Target, an amino-acid N-acetyltransferase from Pseudomonadota: MNVVIEFAGEADIPAMADLLHELFTLESDFVPEREKQLAGLQLILDNPSLGRLFVLRIDGRVAGMANALITVSTAQGAPVLLLEDVIVSRAFRSGGHGRALVAHVLDWARGQGMGRVTLLADQDNAPALAFYERLGFAPSAMKVLRKAL

Starting antibody Fv: VH: DVQLQESGPSLVKPSQTLSLTCSVTGDSIDDKSLSWIRKFPGNRLEYMGYVYLADVTYYNPSLKSRISITRDTSKNQYYLDLNSVTTEDTATYYCANISSGYWGQGTLVTVSA VL: DIVLTQSPATLSVTPGNSVSLSCRASQSIYFFLHWYQQKSHESPRLLIKAASILESGIPSRFSGSGSGTDFTLSINSVETEDFGMYFCQQQVSSTPTFGGGTKLEIK

Predicted structure:
């Protein structure tokens, strides 16, 4: 079994949209819309300064993804990361691939001089919170406030 | 106190497999990545690949058919195998944790009949 | 492949003077550029991450600037310990590539 984690290319976009469909059907507040997912993925792929898309490949097939969005911390004078869209397809869930995917993104972020990585997870999703806690994520003192426009 | 040290043969014959070991002291490799990089005569550097958690690997496409990077967490070691070498594979080979900036001292491997 | 071209190939300087080393990319690499130093008989040493972020333990006389295709490593008041090779490296692609190096030597 050959497992690779690397930056996504153009050819990976359809498979990533399939992964986003799988991810969003697990989340209570989302209705998947493939055309929107394709457009969002393309926007990130075309603009590496906005973020990087990672794919996990198992025997050449796209089996997982992570979306590493980049913002700037004025406090640190450096880029920082917002981690989104982490999923390993149900067909490939075994052997710690989700941990390896996130750990790879964290390692990459460290190599860019980023001082922190932030993610948002549903507070009632205990398995996801436990997964990220084992990778060293801790709760922030900050609350998330959102306004629809 | 993390130290990386390459070891292996200094001379390999063409068509054979070049095999190197990177030994790590001062930290566990369980959650660390390791890259192999080589420096050719004339100071040209080439990234070869890495291994990481769950034995995830990445290889430079130019080497993909010939390269294998593995690890043994119980020995705190990483390994490079490069198959079917030619004289063009003569280089100083480094193991490195790129994200942390730690590099080994390098080991010169000469490929000669 | 993304080609990084470093200039000059050799830079001779009297200690105490300031210098700038250039790295030019064949296409935009945004801010994903790193600088390394390698002295004779030593391993490479990371100096700067992401074009401008000084690595811990590196003297403040080193600084980096630039984005896109043109990058500069600056050394204010060169010290004798600074002589050696300097390499840039990009990480925008899955396979990092390195520049050919600039040798900093005593004038």
């Amino acid at each position: 079994m050959n497992v690779v984690i690397e930056f996504a290319g153009e050819a990976d976009i359809p498979a990533m949209a399939d992964l986003l469909h799988e991810l969003f059907t697990l989340e209570s507040d989302f209705v998947p819309e493939r055309e929107k997912q394709l457009a969002g993925l393309q926007l990130i792929l075309d603009n590496p300064s906005l973020g990087r898309l990672f794919v996990l490949r198992i025997d050449g097939r796209v089996a997982g993804m992570a979306n590493a969005l980049i913002t700037v911390s004025t406090a640190q004078g450096a880029p920082v990361l917002l981690l989104e869209d982490v999923i390993v397809s149900r067909a490939f869930r075994s052997g710690g691939h989700g941990r390896a995917l996130v750990a790879h993104v964290l390692d990459w972020a460290r190599g860019q001089g980023m001082g922190r990585v932030t993610l948002l997870a549903d507070q009632d999703n205990a398995p996801a919170l436990a997964f990220y806690e084992r990778l060293g994520f801790a709760p922030s003192a900050m609350k998330v406030l959102r306004k629809a426009l | 106190d993390v130290q990386l040290q390459e070891s292996g043969p200094s001379l390999v014959k063409p068509s054979q497999t070049l095999s190197l070991t990177c030994s790590v002291t001062g930290d566990s490799i369980d959650d660390k990545s390791l890259s192999w990089i080589r420096k050719f005569p004339g100071n040209r550097l080439e990234y070869m690949g890495y291994v990481y958690l769950a034995d995830v690997t990445y290889y430079n496409p130019s080497l993909k058919s010939r390269i294998s990077i593995t690890r043994d967490t119980s020995k705190n070691q990483y390994y490079l195998d490069l198959n079917s070498v030619t004289t063009e594979d003569t280089a100083t080979y480094y193991c490195a944790n790129i994200s942390s900036g730690y590099w080994g001292q390098g080991t010169l491997v000469t490929v000669s009949a | 492949d993304i080609v990084l071209t470093q200039s000059p190939a050799t830079l001779s300087v009297t200690p105490g003077n300031s210098v700038s080393l250039s790295c030019r990319a064949s296409q935009s690499i945004y801010f994903f550029l790193h600088w390394y130093q390698q002295k004779s008989h030593e391993s490479p040493r990371l100096l700067i991450k992401a074009a401008s972020i000084l690595e811990s333990g590196i003297p403040s006389r080193f600084s980096g600037s630039g984005s896109g295709t043109d990058f500069t490593l600056s050394i204010n008041s060169v010290e004798t310990e600074d002589f050696g090779m300097y390499f840039c490296q990009q990480q925008v692609s899955s396979t990092p590539t390195f520049g050919g190096g600039t040798k900093l030597e005593i004038k």

The site was mostly helical, with an adjoining strand near the target's N terminus. The heavy chain covered that strand at Val3 to Ile5 and a target helix from Arg99 to Asp107. The light chain gathered around target Gln112, at the end of the same helix, and reached across to target Pro48, Arg52, Ile70 and Pro79.

Binder residues are marked heavy or light, and numbering is sequential along each chain. All structures and outcomes were computed, and none was checked by experiment.

## Round 1: heavy 52, light 30 and 32

Heavy Y52Q + light Y30M + light F32S was predicted to impair binding severely relative to the starting design. Heavy Tyr52 had rested against target Ala103 and His104, hydrogen bonding to the Ala103 backbone, and light Tyr30 had touched target Pro48. Light Phe32 had sat among target Pro48, Arg52, Ile70, Trp108 and Gln112.

The mutant could not be placed reliably on the target. Shrinking the well-surrounded phenylalanine to serine was a plausible cause, although three aromatic rings were removed together. The starting design remained the current lead.

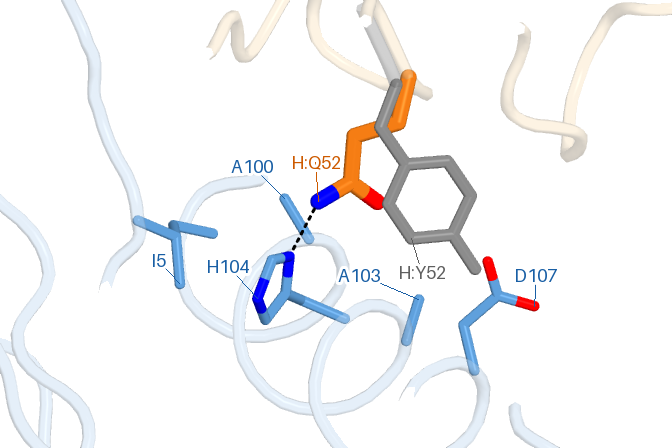
Heavy Y52Q, with the old side chain in gray, the new one in orange, and target residues including Ala103, His104 and Asp107 in blue. Each close-up shows one of several predicted models, with close polar atoms joined by dashes; only those that persist from model to model count as bonds in the text.

## Round 2: light 31

With light F31I alone, computed binding went down sharply. Light Phe31, in CDR-L1, had lain against target Ile70, and the mutant gave no trustworthy binding geometry. Both side chains are hydrophobic, so the flat ring may have offered a reach or shape that branched isoleucine lacked. That contact alone hardly explained so large a loss, and the mutation was dropped.

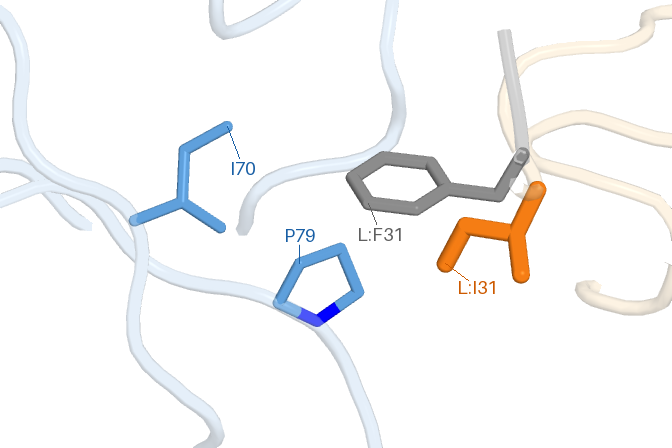
Light F31I beside target Ile70 and Pro79.

## Round 3: light 50

Light A50P, in CDR-L2, was predicted to be harmful and was not kept. The alanine had touched target Gln112, whereas the proline met target Pro79. Light Ile53 also lost target Gly113, and heavy Thr57 lost its backbone hydrogen bond to target Val3. Proline restricts the backbone, so it may have reshaped the loop and shifted how the whole Fv sat.

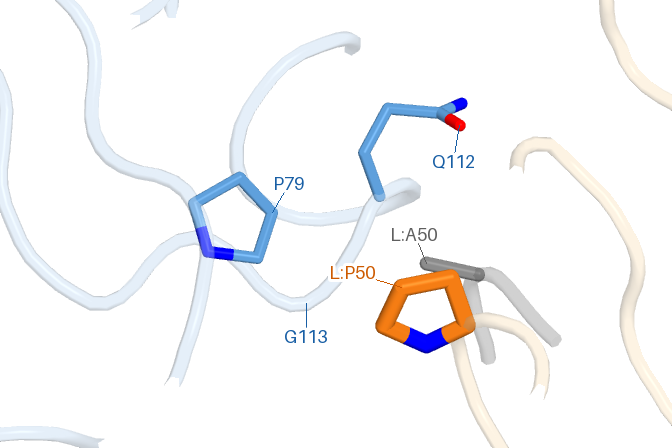
Light A50P with target Pro79, Gln112 and Gly113.

## Round 4: light 91

Predicted affinity was essentially unchanged by light Q91N. The CDR-L3 glutamine had hydrogen bonded to target Gln112. The shorter asparagine kept that partner and also bonded to target Trp108, but the extra bond brought no evident gain. The current lead kept its glutamine.

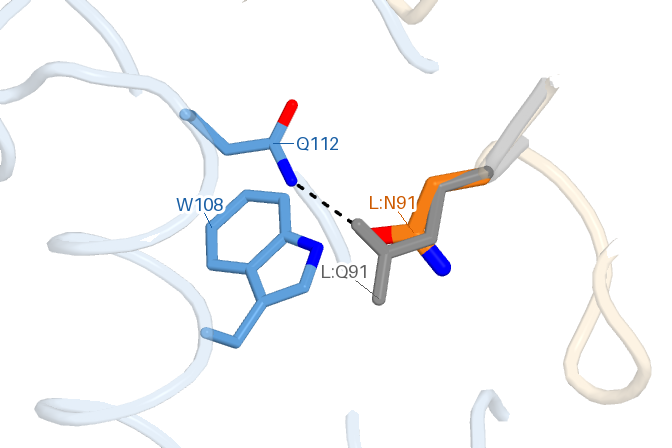
Light Q91N near target Trp108 and Gln112.

## Round 5: heavy 58

Heavy Y58R was predicted to be harmless, but no better than the current lead. The CDR-H2 tyrosine had only grazed target Val4 and Glu6, while the arginine formed a salt bridge with Glu6. The cost of stripping water from both charges may have cancelled the benefit of pairing them. The mutation was not carried forward.

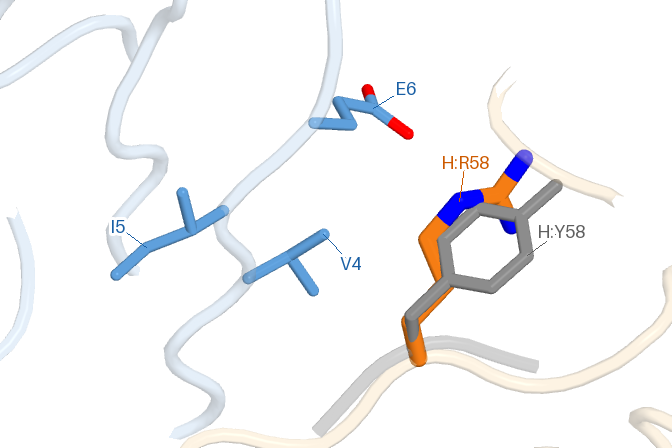
Heavy Y58R alongside target Val4, Ile5 and Glu6.

## Round 6: heavy 100

The modelled interaction got stronger with heavy S100Y. Serine at this CDR-H3 position had made no consistent contact, but tyrosine reached target Arg110. Neighbouring heavy Ser99 also settled against Arg110, while light Ala50 lost contact with target Gln112.

An aromatic ring offers a broad surface to arginine's long chain and flat, charged tip, which probably explained the gain. This variant became the current lead.

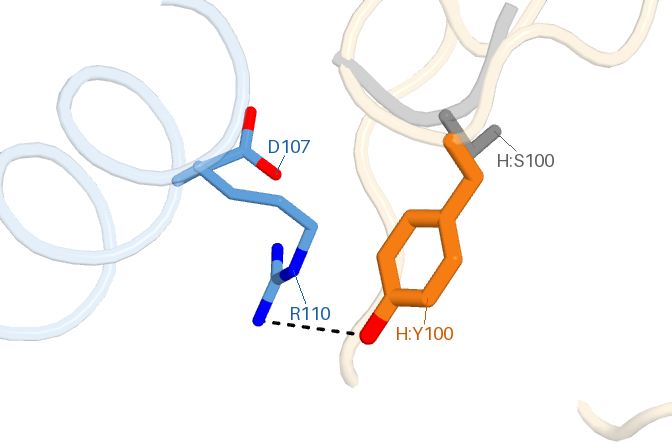
Heavy S100Y with target Asp107 and Arg110.

## Round 7: heavy 52, light 34

Predicted affinity decreased with heavy Y52H + light H34Y. Heavy His52 still touched target Ala103 and His104, but lacked the tyrosine's hydrogen bond to the Ala103 backbone and its contact with target Asp107. Light His34 had rested on target Gln112, and its replacement hydrogen bonded to that residue and to the backbone of target Gly111.

Nearby, light Phe32 lost target Trp108, heavy Ser99 lost target Arg110, and light Lys49 came close to that arginine's like charge. The bulkier light Tyr34 may have won its bonds at its neighbours' expense, though neither mutation was tested alone. Both were discarded.

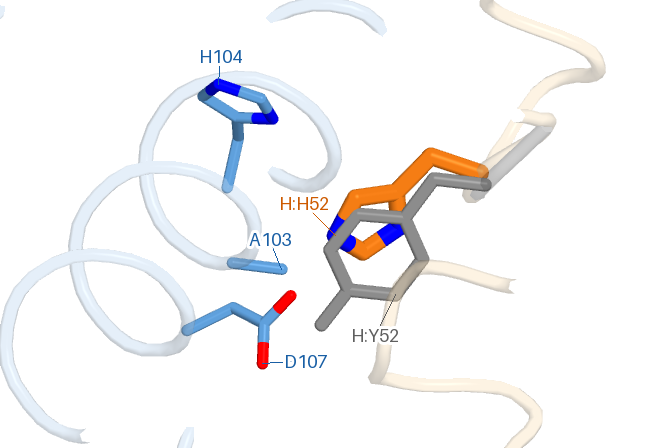
Heavy Y52H next to target Ala103, His104 and Asp107.

## Round 8: heavy 30, light 92 and 93

Heavy D30E + light V92F + light S93Q was predicted to improve binding. Light Phe92 kept the valine's backbone hydrogen bond to target Arg52 and added packing against both Arg52 and target Pro48. Heavy position 30 had no stable contact before or after, and light position 93 only brushed target Phe7 in either form.

Light Ala50 regained target Gln112, while contacts slipped between heavy Ser99 and target Arg110, light Lys49 and target Gly113, and light Ile53 and target Ala78. The new ring suited the proline and arginine surfaces, but its contribution was not isolated. All three mutations entered the current lead.

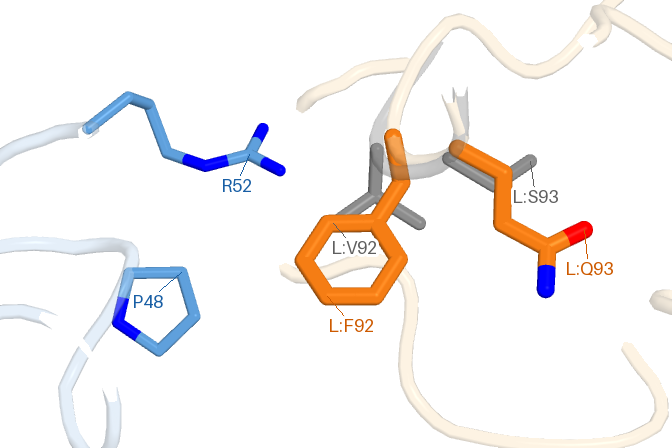
Light V92F and light S93Q with target Pro48 and Arg52.

## Round 9: heavy 100, light 30 and 32

Computed binding went down steeply for heavy Y100E + light Y30M + light F32E. Heavy Glu100 gave up the tyrosine's contact with target Arg110 despite its complementary charge. Light Met30 kept target Pro48 and added target Ser49. Light Glu32 formed a salt bridge with target Arg52 and a hydrogen bond to target Trp108, but of the ring's packing partners it retained only target Gln112.

Light Lys49 and light Gln91 both lost their hold on Gln112, and light Ile53 left target Pro79. The combined result suggested that opposite charges were poor substitutes for aromatic packing around these arginines. The current lead stood.

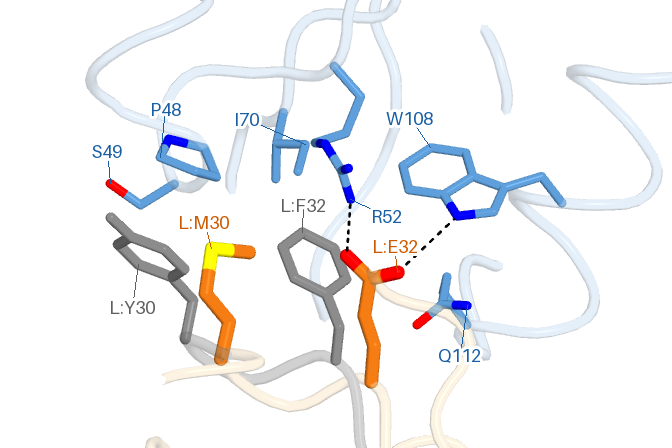
Light F32E and light Y30M among target residues including Pro48, Ser49, Arg52, Trp108 and Gln112.

## Round 10: heavy 33

Heavy S33V left the modelled interaction about as strong as before. In the current lead, this CDR-H1 serine only skimmed target Asp107. Valine packed against it, and heavy Tyr52 gained contacts with target Ala100 and the His104 backbone. A nonpolar group probably had little to offer a carboxylate, and the serine stayed.

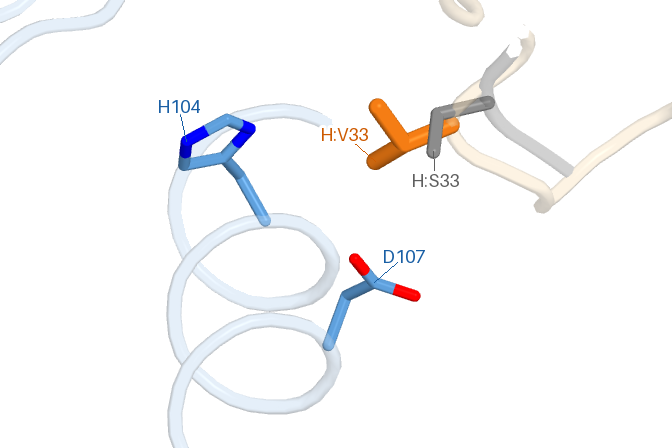
Heavy S33V near target His104 and Asp107.

## Round 11: light 93

Light Q93M was predicted to be neutral and was not adopted. Methionine, like glutamine, made only glancing contact with target Phe7, although heavy Ser99 regained target Arg110. This side chain seemed too peripheral for its polarity to matter much.

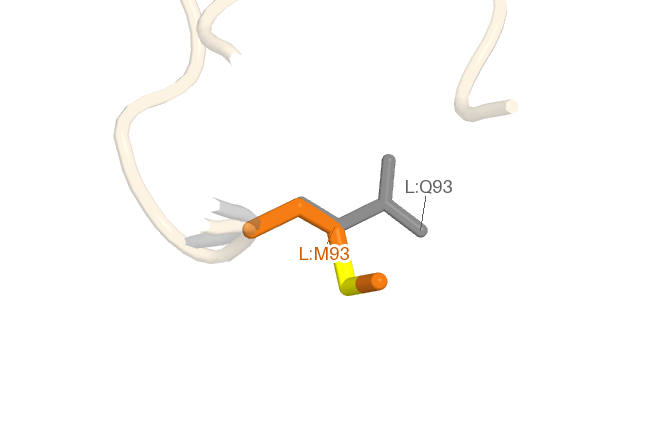
Light Q93M, with no target residue near enough to be drawn.

## Round 12: light 32

The modelled interaction got weaker with light F32W. Tryptophan kept target Arg52, Trp108 and Gln112 and reached target Ile70 and Met114, but lost target Pro48. Light Ala50 also came away from Gln112. The larger ring may have fitted this space less well, even as it found new partners. Phenylalanine was retained.

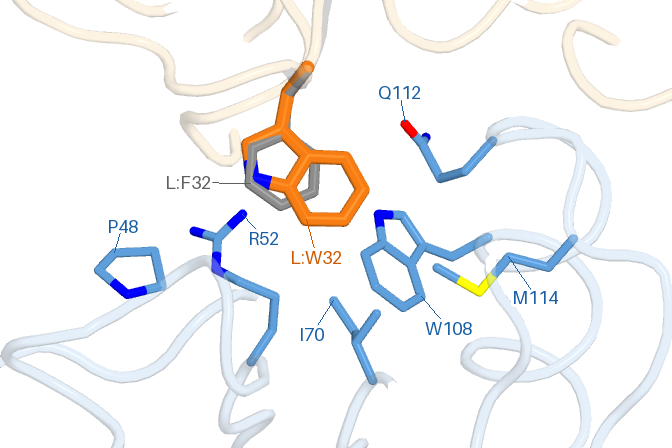
Light F32W with target Pro48, Arg52, Ile70, Trp108, Gln112 and Met114.

## Round 13: heavy 50

Computed binding held roughly level with heavy Y50Q. The CDR-H2 tyrosine had hydrogen bonded to the backbone of target Ile5 and leaned on target His104, whereas glutamine made no lasting contact. Those interactions apparently contributed little on balance. The current lead was left as it was.

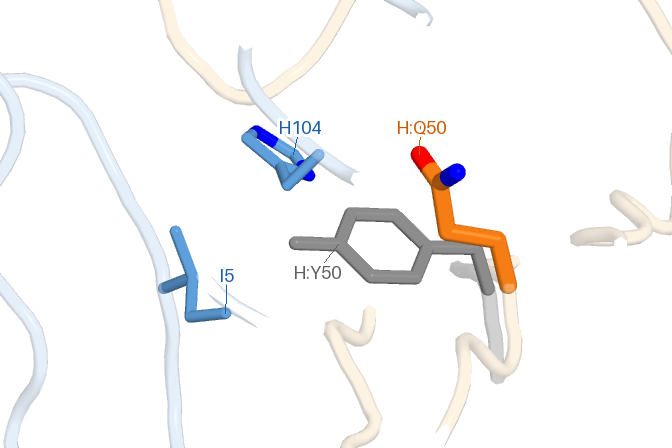
Heavy Y50Q beside target Ile5 and His104.

## Round 14: heavy 52, light 91

Predicted affinity increased with heavy Y52A + light Q91D, and both were kept. Heavy Ala52 gave up all the tyrosine's contacts with target Ala103, His104 and Asp107. Light Asp91 preserved the hydrogen bond to target Gln112. Heavy Ser99 regained target Arg110, and light Lys49 regained target Gly113.

Removing the ring may have let the Fv settle toward the end of the helix, or aspartate may have been a better hydrogen bond acceptor. The paired mutations could not separate these explanations.

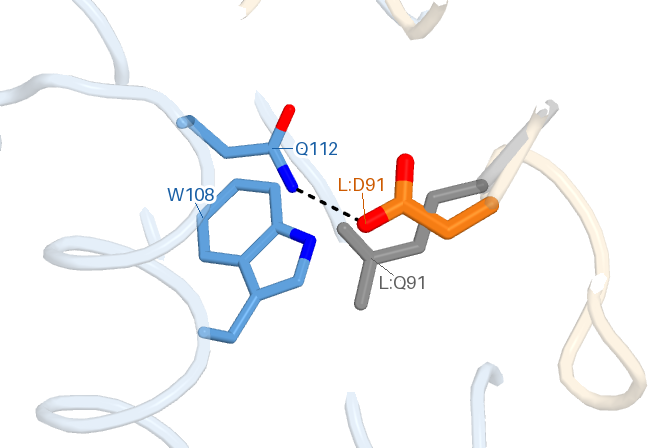
Light Q91D beside target Trp108 and Gln112.

## The resulting design

The round 14 variant was the best overall, with far stronger predicted binding than the start. It carried heavy D30E + Y52A + S100Y and light Q91D + V92F + S93Q. Its confidently modelled interface also showed a salt bridge from heavy Glu30 to target Arg99 and a hydrogen bond from heavy Tyr100 to target Arg110, neither seen when those mutations first arrived.

Final Fv: VH: DVQLQESGPSLVKPSQTLSLTCSVTGDSIEDKSLSWIRKFPGNRLEYMGYVALADVTYYNPSLKSRISITRDTSKNQYYLDLNSVTTEDTATYYCANISYGYWGQGTLVTVSA VL: DIVLTQSPATLSVTPGNSVSLSCRASQSIYFFLHWYQQKSHESPRLLIKAASILESGIPSRFSGSGSGTDFTLSINSVETEDFGMYFCQQDFQSTPTFGGGTKLEIK

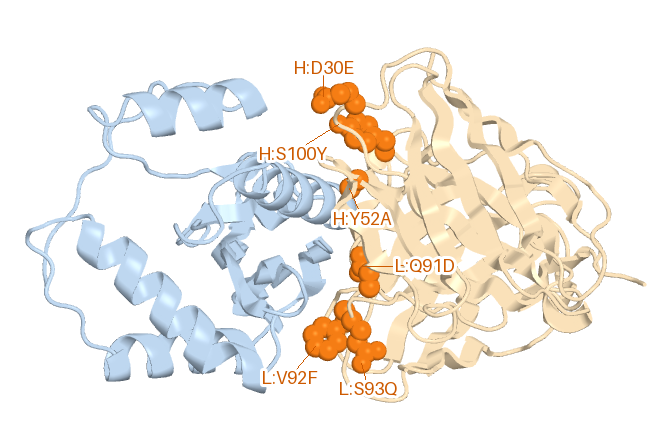
The whole final complex, with the target in pale blue, the binder in pale orange, and side chains that differ from the start as orange spheres.

## What this target wants

The predictions favored aromatic packing around the target's arginines: tyrosine at heavy 100 against Arg110, and phenylalanine at light 32 among Pro48, Arg52, Trp108 and Gln112. Light Phe92 fitted the same pattern, though it arrived with other mutations. They also favored keeping light Phe31 and light Ala50. At light 91, glutamine, asparagine and aspartate all supplied a hydrogen bond to target Gln112.

Heavy 33, 50 and 58 and light 93 tolerated the single mutations tried, and heavy 52 needed no ring, at least alongside light Asp91. The predictions disfavored isoleucine at light 31, tryptophan at light 32 and proline at light 50. Combinations that put serine or glutamate at light 32, glutamate at heavy 100, or tyrosine at light 34 also fared poorly. New hydrogen bonds and salt bridges did not by themselves raise predicted affinity, especially where nearby packing was lost.